# Side-chain requirements for a nanobody against a TNase-like domain

The target is a TNase-like domain-containing protein from Alphaproteobacteria, and the binder is a 120-residue nanobody (VHH). All structures and binding outcomes described here come from computation, not measurement.

Target sequence: MLLQQGLARAFPLDDIPMLNDALYAAEATARAQNIGFWASARNALYAAGDEAVMAQKAGEFAIVTGPIRSATKVDGTVYLNFGDDWRTDFTIRLLWPIRRTLPKGQRDPSWWAHKTVEVRGVLEDLNGPLVTPLAPAQIRVLPASPTRQSDPAP

Starting nanobody: EVQLAESGGGLVEPGGSLRLSCAASGRISDLYSVGWGRQAPGKQRELVATIYDNGITDYVDSVKGRFTISRDNAKNTVYLQMNSLKPEDTAVYYCNARTRAGKEPGDESWGQGTQVTVSS

Co-folded model of the target and the binder:
């Protein structure tokens, strides 16, 4: 019950979908009610645009949320970029051993473009903050945001 | 640019074990990845095991469960523990390294190789 009380954060290391879904659901209850860690400035939640703050947190656990701007593949690894400046922007690195365990459509870099994701893991600082998921369950596509006001009604 | 030296190859019976070692000229903790490839007679060289800078490992299916890659940053050495060896594992084994280019892999280097022969 630690997740439901906001005393722990989910960090799935395996591919057990029913267990991982239950862990995330318990965490989400505490997050929605601002219980425990989630009420604290130390909750390790960052927007992908908080590059300067995250760069000072190398070696620490983080949960990062934001829209992916672009995705590129280099030598079997997919890089999910969140800005225009590769030297300083937040990046998610999907190494091949992790990519090959993803659902078939998600292996393609183009699938990730413009998705909003939540990723969790230990921050690194390699030309900007970096998270490299250790398991596919550590990166999740979030539901689409409410319709932007610039989009016309149907 | 990274100099790599393998050791530990030899002749072993099927089902046996060997441990390969690789010494590197630079600090292995600064590399993007280190690994092991092999080249059997008449075949192309293939990477069989990789360990990345964050400790994630990858193996080709033919060796998964039998081979274990590891590294010791203090000794600046990469290891390949090869168990349950089969005749089809017979090859020259090469240490592999990739440098960093920021978040991305940089230059690739290979060692000179060490022979592993699995024969009854």
């Amino acid at each position: 019950m630690l997740l439901q009380q906001g005393l722990a954060r989910a960090f799935p290391l395996d591919d057990i979908p029913m267990l991982n879904d239950a862990l995330y659901a318990a965490e989400a209850t505490a997050r929605a009610q601002n219980i425990g860690f989630w009420a604290s400035a130390r909750n390790a939640l960052y927007a992908a645009g908080d590059e300067a703050v995250m760069a000072q947190k190398a070696g620490e656990f983080a949960i990062v949320t934001g829209p992916i701007r672009s995705a590129t593949k280099v030598d079997g690894t997919v890089y999910l970029n969140f800005g225009d400046d590769w030297r300083t922007d937040f990046t998610i690195r999907l190494l091949w051993p992790i990519r090959r365990t993803l659902p078939k459509g998600q292996r393609d870099p183009s699938w990730w473009a413009h998705k909003t994701v939540e990723v969790r893991g230990v921050l690194e600082d390699l030309n900007g903050p970096l998270v490299t998921p250790l398991a596919p369950a550590q990166i999740r596509v979030l539901p689409a945001s409410p319709t932007r006001q610039s989009d016309p009604a149907p | 640019e990274v100099q790599l030296a393998e050791s530990g190859g030899g002749l072993v019976e099927p089902g046996g074990s060997l441990r390969l070692s690789c010494a590197a000229s630079g600090r292995i903790s600064d590399l993007y990845s280190v690994g092991w490839g092999r080249q059997a007679p008449g075949k192309q060289r293939e990477l069989v095991a990789t360990i990345y800078d964050n400790g994630i490992t990858d193996y080709v299916d033919s060796v998964k469960g039998r081979f274990t890659i590891s590294r010791d940053n203090a000794k600046n050495t990469v290891y390949l523990q090869m168990n349950s060896l089969k005749p089809e594992d017979t090859a020259v084994y090469y240490c592999n390294a990739r440098t960093r280019a920021g978040k991305e892999p940089g230059d690739e280097s290979w060692g000179q190789g060490t022979q592993v022969t699995v024969s009854s």

Numbering is sequential along each chain and follows no antibody scheme. The site on the target includes a largely hydrophobic patch (L95, P97, I98, L134), charged residues (D75, R93, R100, E124), and the strands and loops around Y79, W86 and L126. Each trial modifies the parent sequence, meaning the best design so far. Edited residues always belong to the binder, and the residues they contact belong to the target.

## 1. N54→V

N54, in CDR2, only grazes target L95, E124, T132 and L134. On this prediction, N54→V would make binding much stronger, and the variant becomes the parent sequence. Valine settles against T132 and L134, a surface that probably suits a compact nonpolar group better than an amide.

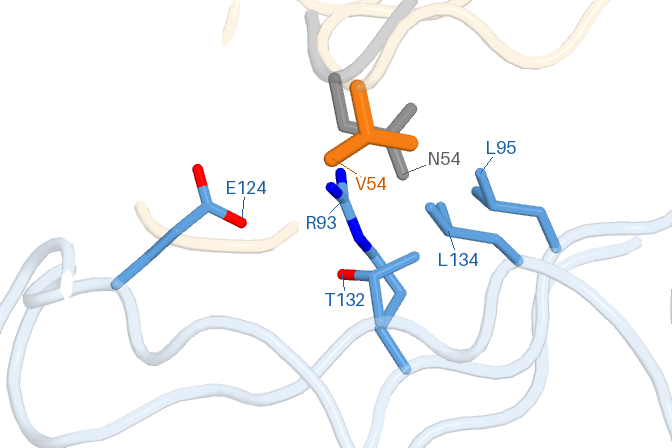
Binder N54→V beside target T132 and L134, with the old side chain gray, the new one orange and target residues blue. The close-ups each come from a single predicted structure, whose polar contacts are dashed; the discussion ignores those that don't recur across predictions.

## 2. Y32→M + I56→F + E104→I + P105→R

Y32 in CDR1 hydrogen-bonds to target T77, and I56 in CDR2 lies against L95, P97, I98 and L134. In CDR3, E104 contacts V74 and Y79, and P105 contacts V74 and D75. Relative to the parent sequence, these edits weaken the predicted association. F56 keeps the same partners and R105 forms a salt bridge with D75, but M32 and I104 make only glancing contact. Binder K103 also loses hydrogen bonds to Y79 and L126. No single edit can be blamed.

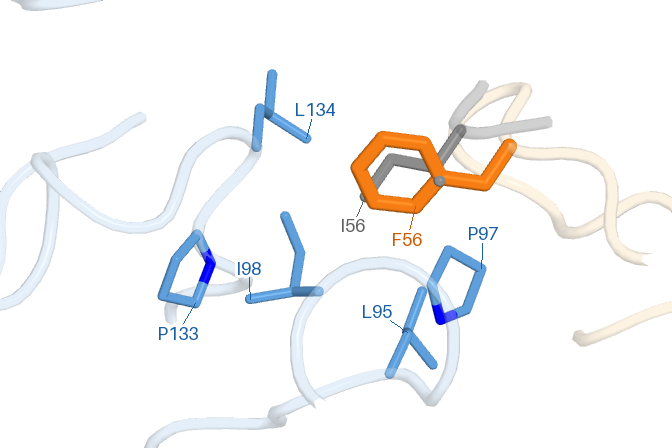
Binder I56→F among target L95, P97, I98 and L134.

## 3. Y52→T

Y52, in CDR2, rests on target L95 and P97. Y52→T strongly disfavors binding in the model. Threonine retains only L95, so it is probably too short to cover the surface that the ring spans.

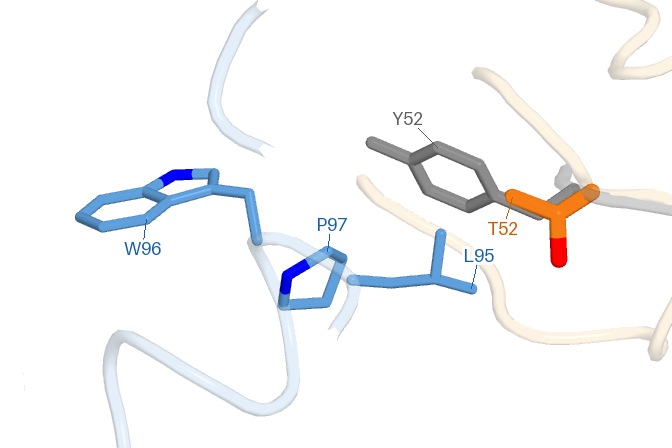
Binder Y52→T near target L95, W96 and P97.

## 4. I56→F

This edit replaces only the isoleucine that contacts target L95, P97, I98 and L134. I56→F is predicted to make the nanobody a much looser binder. Phenylalanine keeps P97, I98 and L134 but loses L95. A rigid ring may fit this patch less well than a branched aliphatic chain.

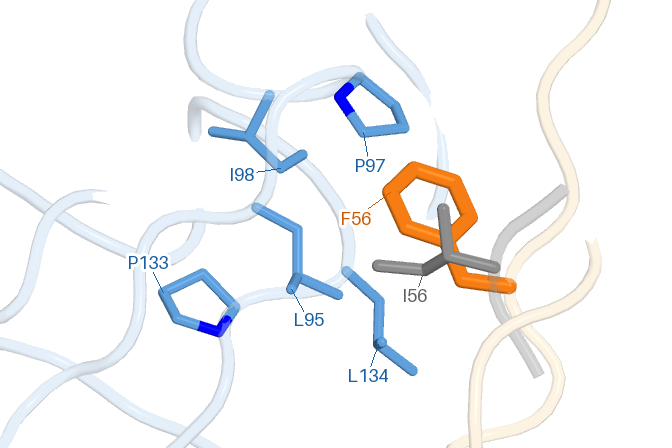
Binder I56→F on its own, facing target L95, P97, I98 and L134.

## 5. Y52→E + D53→W

Y52 covers target L95 and P97, while D53 forms a salt bridge with R93. On this prediction, the pair would make binding much weaker. The variant has no reliable modelled pose, so its contacts are unknown. Placing a charge against nonpolar residues and removing the salt bridge could both contribute.

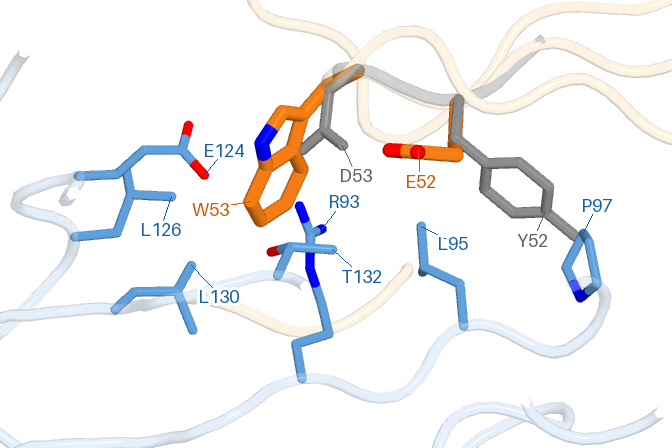
Binder Y52→E + D53→W laid onto the parent's pose, near target R93, L95 and P97.

## 6. D53→K

This edit reverses the charge that pairs with target R93. Relative to the parent sequence, it greatly weakens the computed association, and no dependable pose emerges. Lysine presumably replaces attraction to the arginine with repulsion.

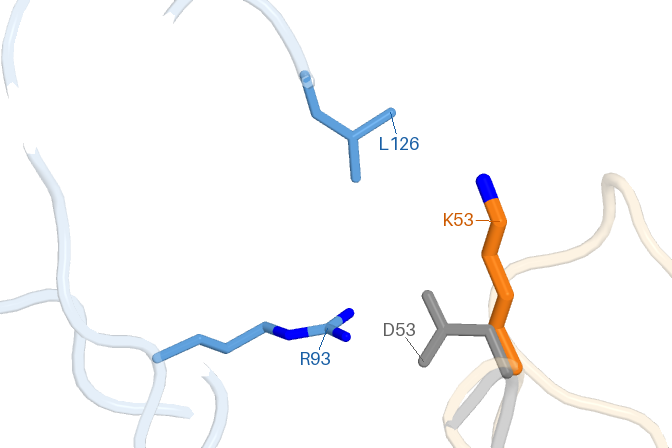
Binder D53→K laid onto the parent's pose, near target R93 and L126.

## 7. V54→H + R98→N

V54 sits against target T132 and L134, and R98 in CDR3 forms a salt bridge with D75. Together, the edits strongly disfavor predicted binding, leaving the binder's placement uncertain. Histidine is larger and more polar than valine, and asparagine cannot form a salt bridge, but their effects cannot be separated.

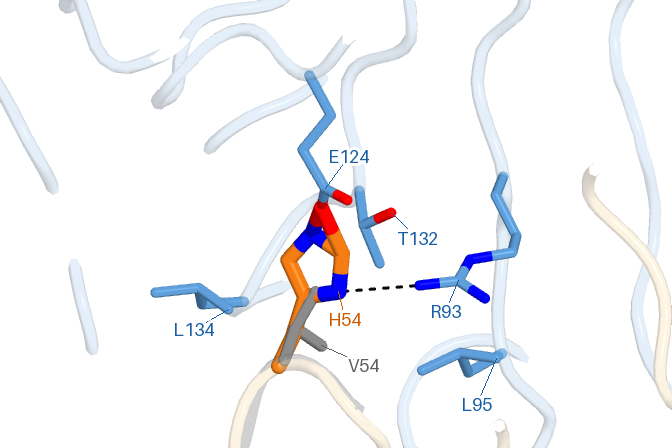
Binder V54→H near target E124, T132 and L134.

## 8. K103→E + P105→I

K103, in CDR3, lies along target Y79, T91, L126 and L130, and hydrogen-bonds to Y79 and the backbone of L126 and N127. P105 contacts V74 and D75. The pair is expected to make the nanobody a looser binder. E103 keeps Y79 and hydrogen-bonds to N81 but loses the other partners, while I105 scarcely meets V74 and D75. Glutamate cannot donate side-chain hydrogen bonds to backbone carbonyls, which may explain part of the loss.

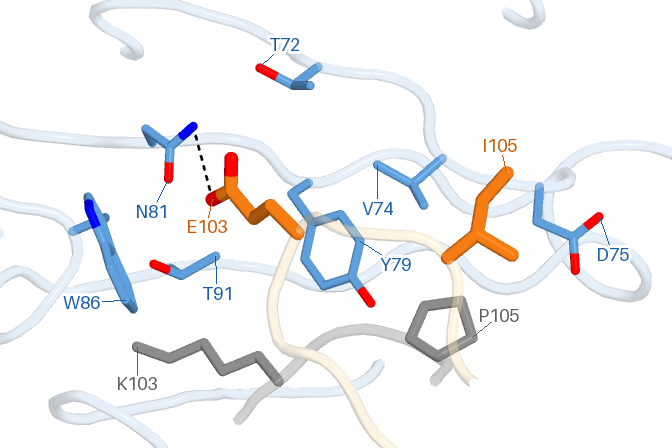
Binder K103→E + P105→I, with the parent laid onto the new pose, near target V74, D75, Y79 and N81.

## 9. I56→L + E104→L

I56 touches target L95, P97, I98 and L134, and E104 touches V74 and Y79. On this prediction, the two leucines would make binding stronger, and both enter the parent sequence. L56 gives up P97, and L104 retains only Y79. Elsewhere, binder D58 gains a hydrogen bond to target W96, while binder Y59 and D61 engage target R100 through a backbone hydrogen bond and a salt bridge, respectively. The gain may reflect these added contacts or a better nonpolar match to Y79, and neither edit can be credited alone.

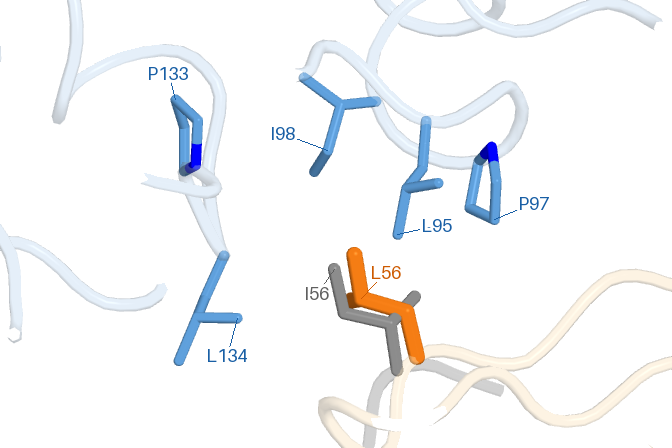
Binder I56→L against target L95, P97, I98 and L134.

## 10. Y52→V + L104→S

Y52 spans target L95 and P97, and L104 leans on Y79. Relative to the parent sequence, these edits greatly weaken the modelled association. V52 loses P97, S104 hardly reaches Y79, and binder Y32 loses its contacts with Y79 and R93. The resemblance to Y52→T suggests that a short side chain at 52 is again costly, although serine may contribute.

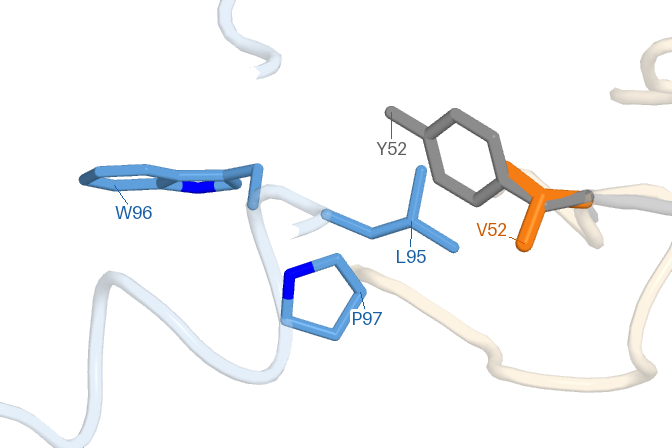
Binder Y52→V near target L95, W96 and P97.

## 11. V54→N + L56→I + D58→N + L104→Y

V54 and L56 cover target T132, L134, L95 and I98, and L104 meets Y79. D58, in CDR2, contacts P97, hydrogen-bonds to W96 and forms a salt bridge with target R100. The combination strongly disfavors computed binding. N54 again makes only faint contact, I56 trades I98 for P97, N58 holds target R100 by a hydrogen bond, and Y104 adds W86. Given the first trial, losing V54 is a plausible cause, though it is not isolated here.

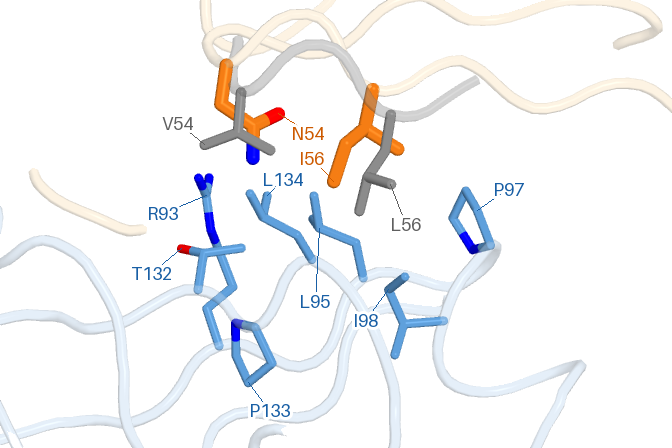
Binder V54→N + L56→I near target L95, P97, I98, T132 and L134.

## 12. Y52→W

The tyrosine lying on target L95 and P97 gives way to a larger aromatic residue. Y52→W is predicted to leave the nanobody neither appreciably tighter nor looser, so the parent sequence stands. Tryptophan keeps both partners, suggesting that either ring covers this surface adequately.

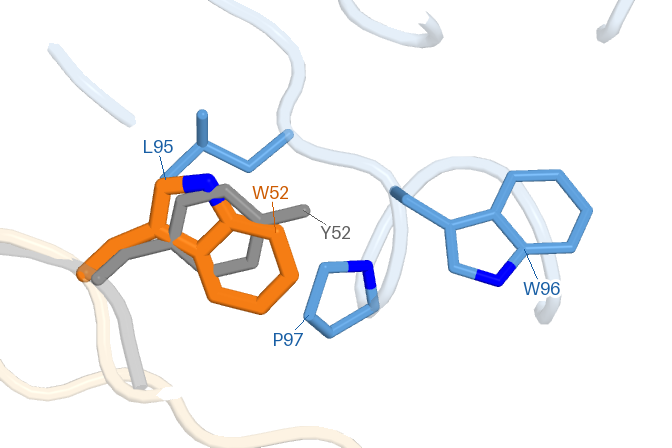
Binder Y52→W beside target L95, W96 and P97.

## 13. D53→V + L56→E + D58→A + L104→F

D53 and D58 form salt bridges with target R93 and R100, respectively. L56 contacts L95, I98 and L134, and L104 contacts Y79. On this prediction, the set would make binding much weaker, with no trustworthy pose. Removing these salt bridges while putting a charge on the hydrophobic patch is a likely explanation, and little can be inferred about F104.

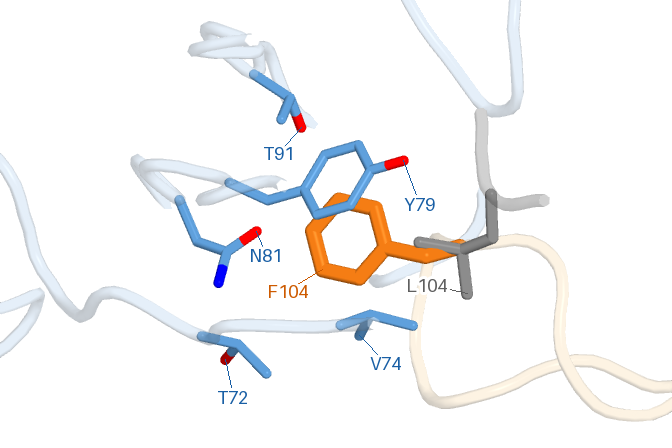
Binder L104→F near target V74, Y79 and N81.

## 14. L56→S + K103→S

L56 rests on target L95, I98 and L134. K103 now hydrogen-bonds to Y79, T91 and the backbone of W86 and D89, and lies against T91, L126, G128 and L130. Relative to the parent sequence, the serines greatly weaken the predicted association, and the pose is unresolved. Serine is probably too small to replace either side chain, although the losses cannot be apportioned.

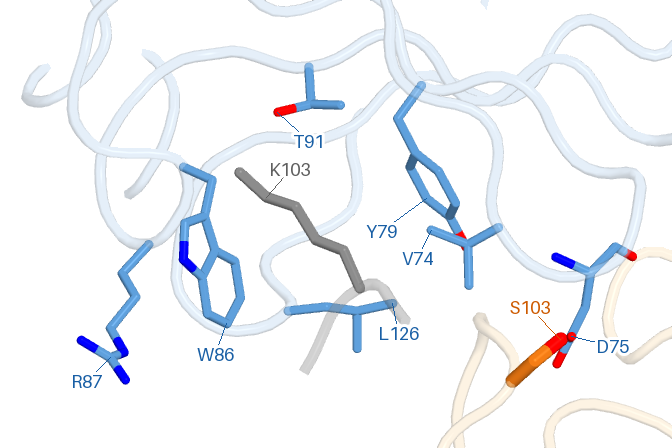
Binder K103→S laid onto the parent's pose, near target Y79, W86, T91 and L126.

## 15. P105→L

P105 lies against target V74 and D75. P105→L disfavors binding in the model. Leucine keeps both partners, so local contacts do not explain the result. Proline may help hold the shape of CDR3, which would also fit the predicted losses in the variants carrying arginine or isoleucine here.

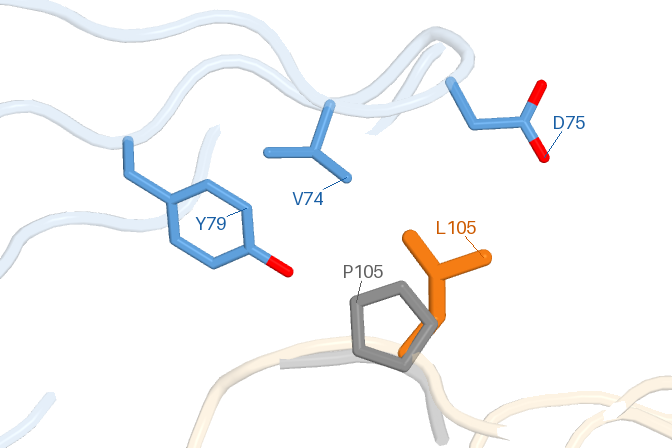
Binder P105→L near target V74, D75 and Y79.

## 16. D30→S + Y52→W + D58→N + G102→A

D30, in CDR1, has no persistent target contact, and Y52 covers target L95 and P97. D58 engages W96, P97 and target R100, while G102 in CDR3 only brushes L126 and N127. These edits are expected to make the nanobody a tighter binder, and all are carried forward. S30 stays clear of the target, W52 keeps L95 and P97, N58 rests on W96 and hydrogen-bonds to target R100, and A102 meets N127. Because Y52→W alone was about neutral, the gain probably involves the other edits, but none is isolated.

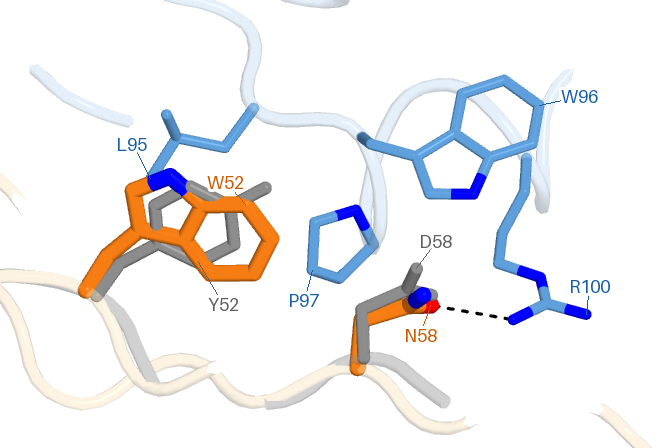
Binder Y52→W + D58→N near target L95, W96, P97 and R100.

## The resulting design

The best design overall carries D30→S + Y52→W + N54→V + I56→L + D58→N + G102→A + E104→L. It has a confidently modelled interface and is predicted to bind much more strongly than the starting nanobody.

Final sequence: EVQLAESGGGLVEPGGSLRLSCAASGRISSLYSVGWGRQAPGKQRELVATIWDVGLTNYVDSVKGRFTISRDNAKNTVYLQMNSLKPEDTAVYYCNARTRAAKLPGDESWGQGTQVTVSS

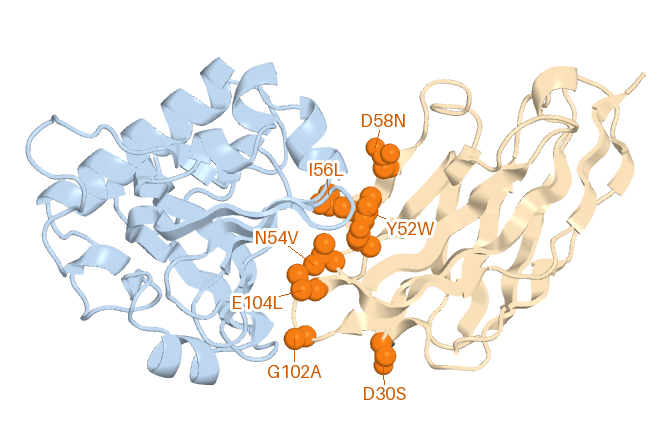
The final complex, with the target pale blue, the binder pale orange and side chains that differ from the start shown as orange spheres.

## What the target asks of a binder

The predictions favor a CDR2 that fits the target's hydrophobic patch: tyrosine or tryptophan at binder position 52 over L95 and P97, valine at 54 against T132 and L134, and leucine or isoleucine at 56. Beside these, they favor keeping binder D53 opposite target R93. Either aspartate or asparagine at 58 can engage target R100, assisted by binder Y59 and D61.

Around target Y79, the favored design keeps binder Y32, the R98 salt bridge to target D75, the far-reaching K103 and P105, with alanine at 102 and leucine at 104. Apart from proline, these preferences rest on modelled contacts and combined edits.

The clearest predicted liabilities are a short side chain at 52, lysine at 53, asparagine at 54, phenylalanine at 56 and leucine at 105. Combined edits also argue, less directly, against placing charge on the hydrophobic patch or shortening K103.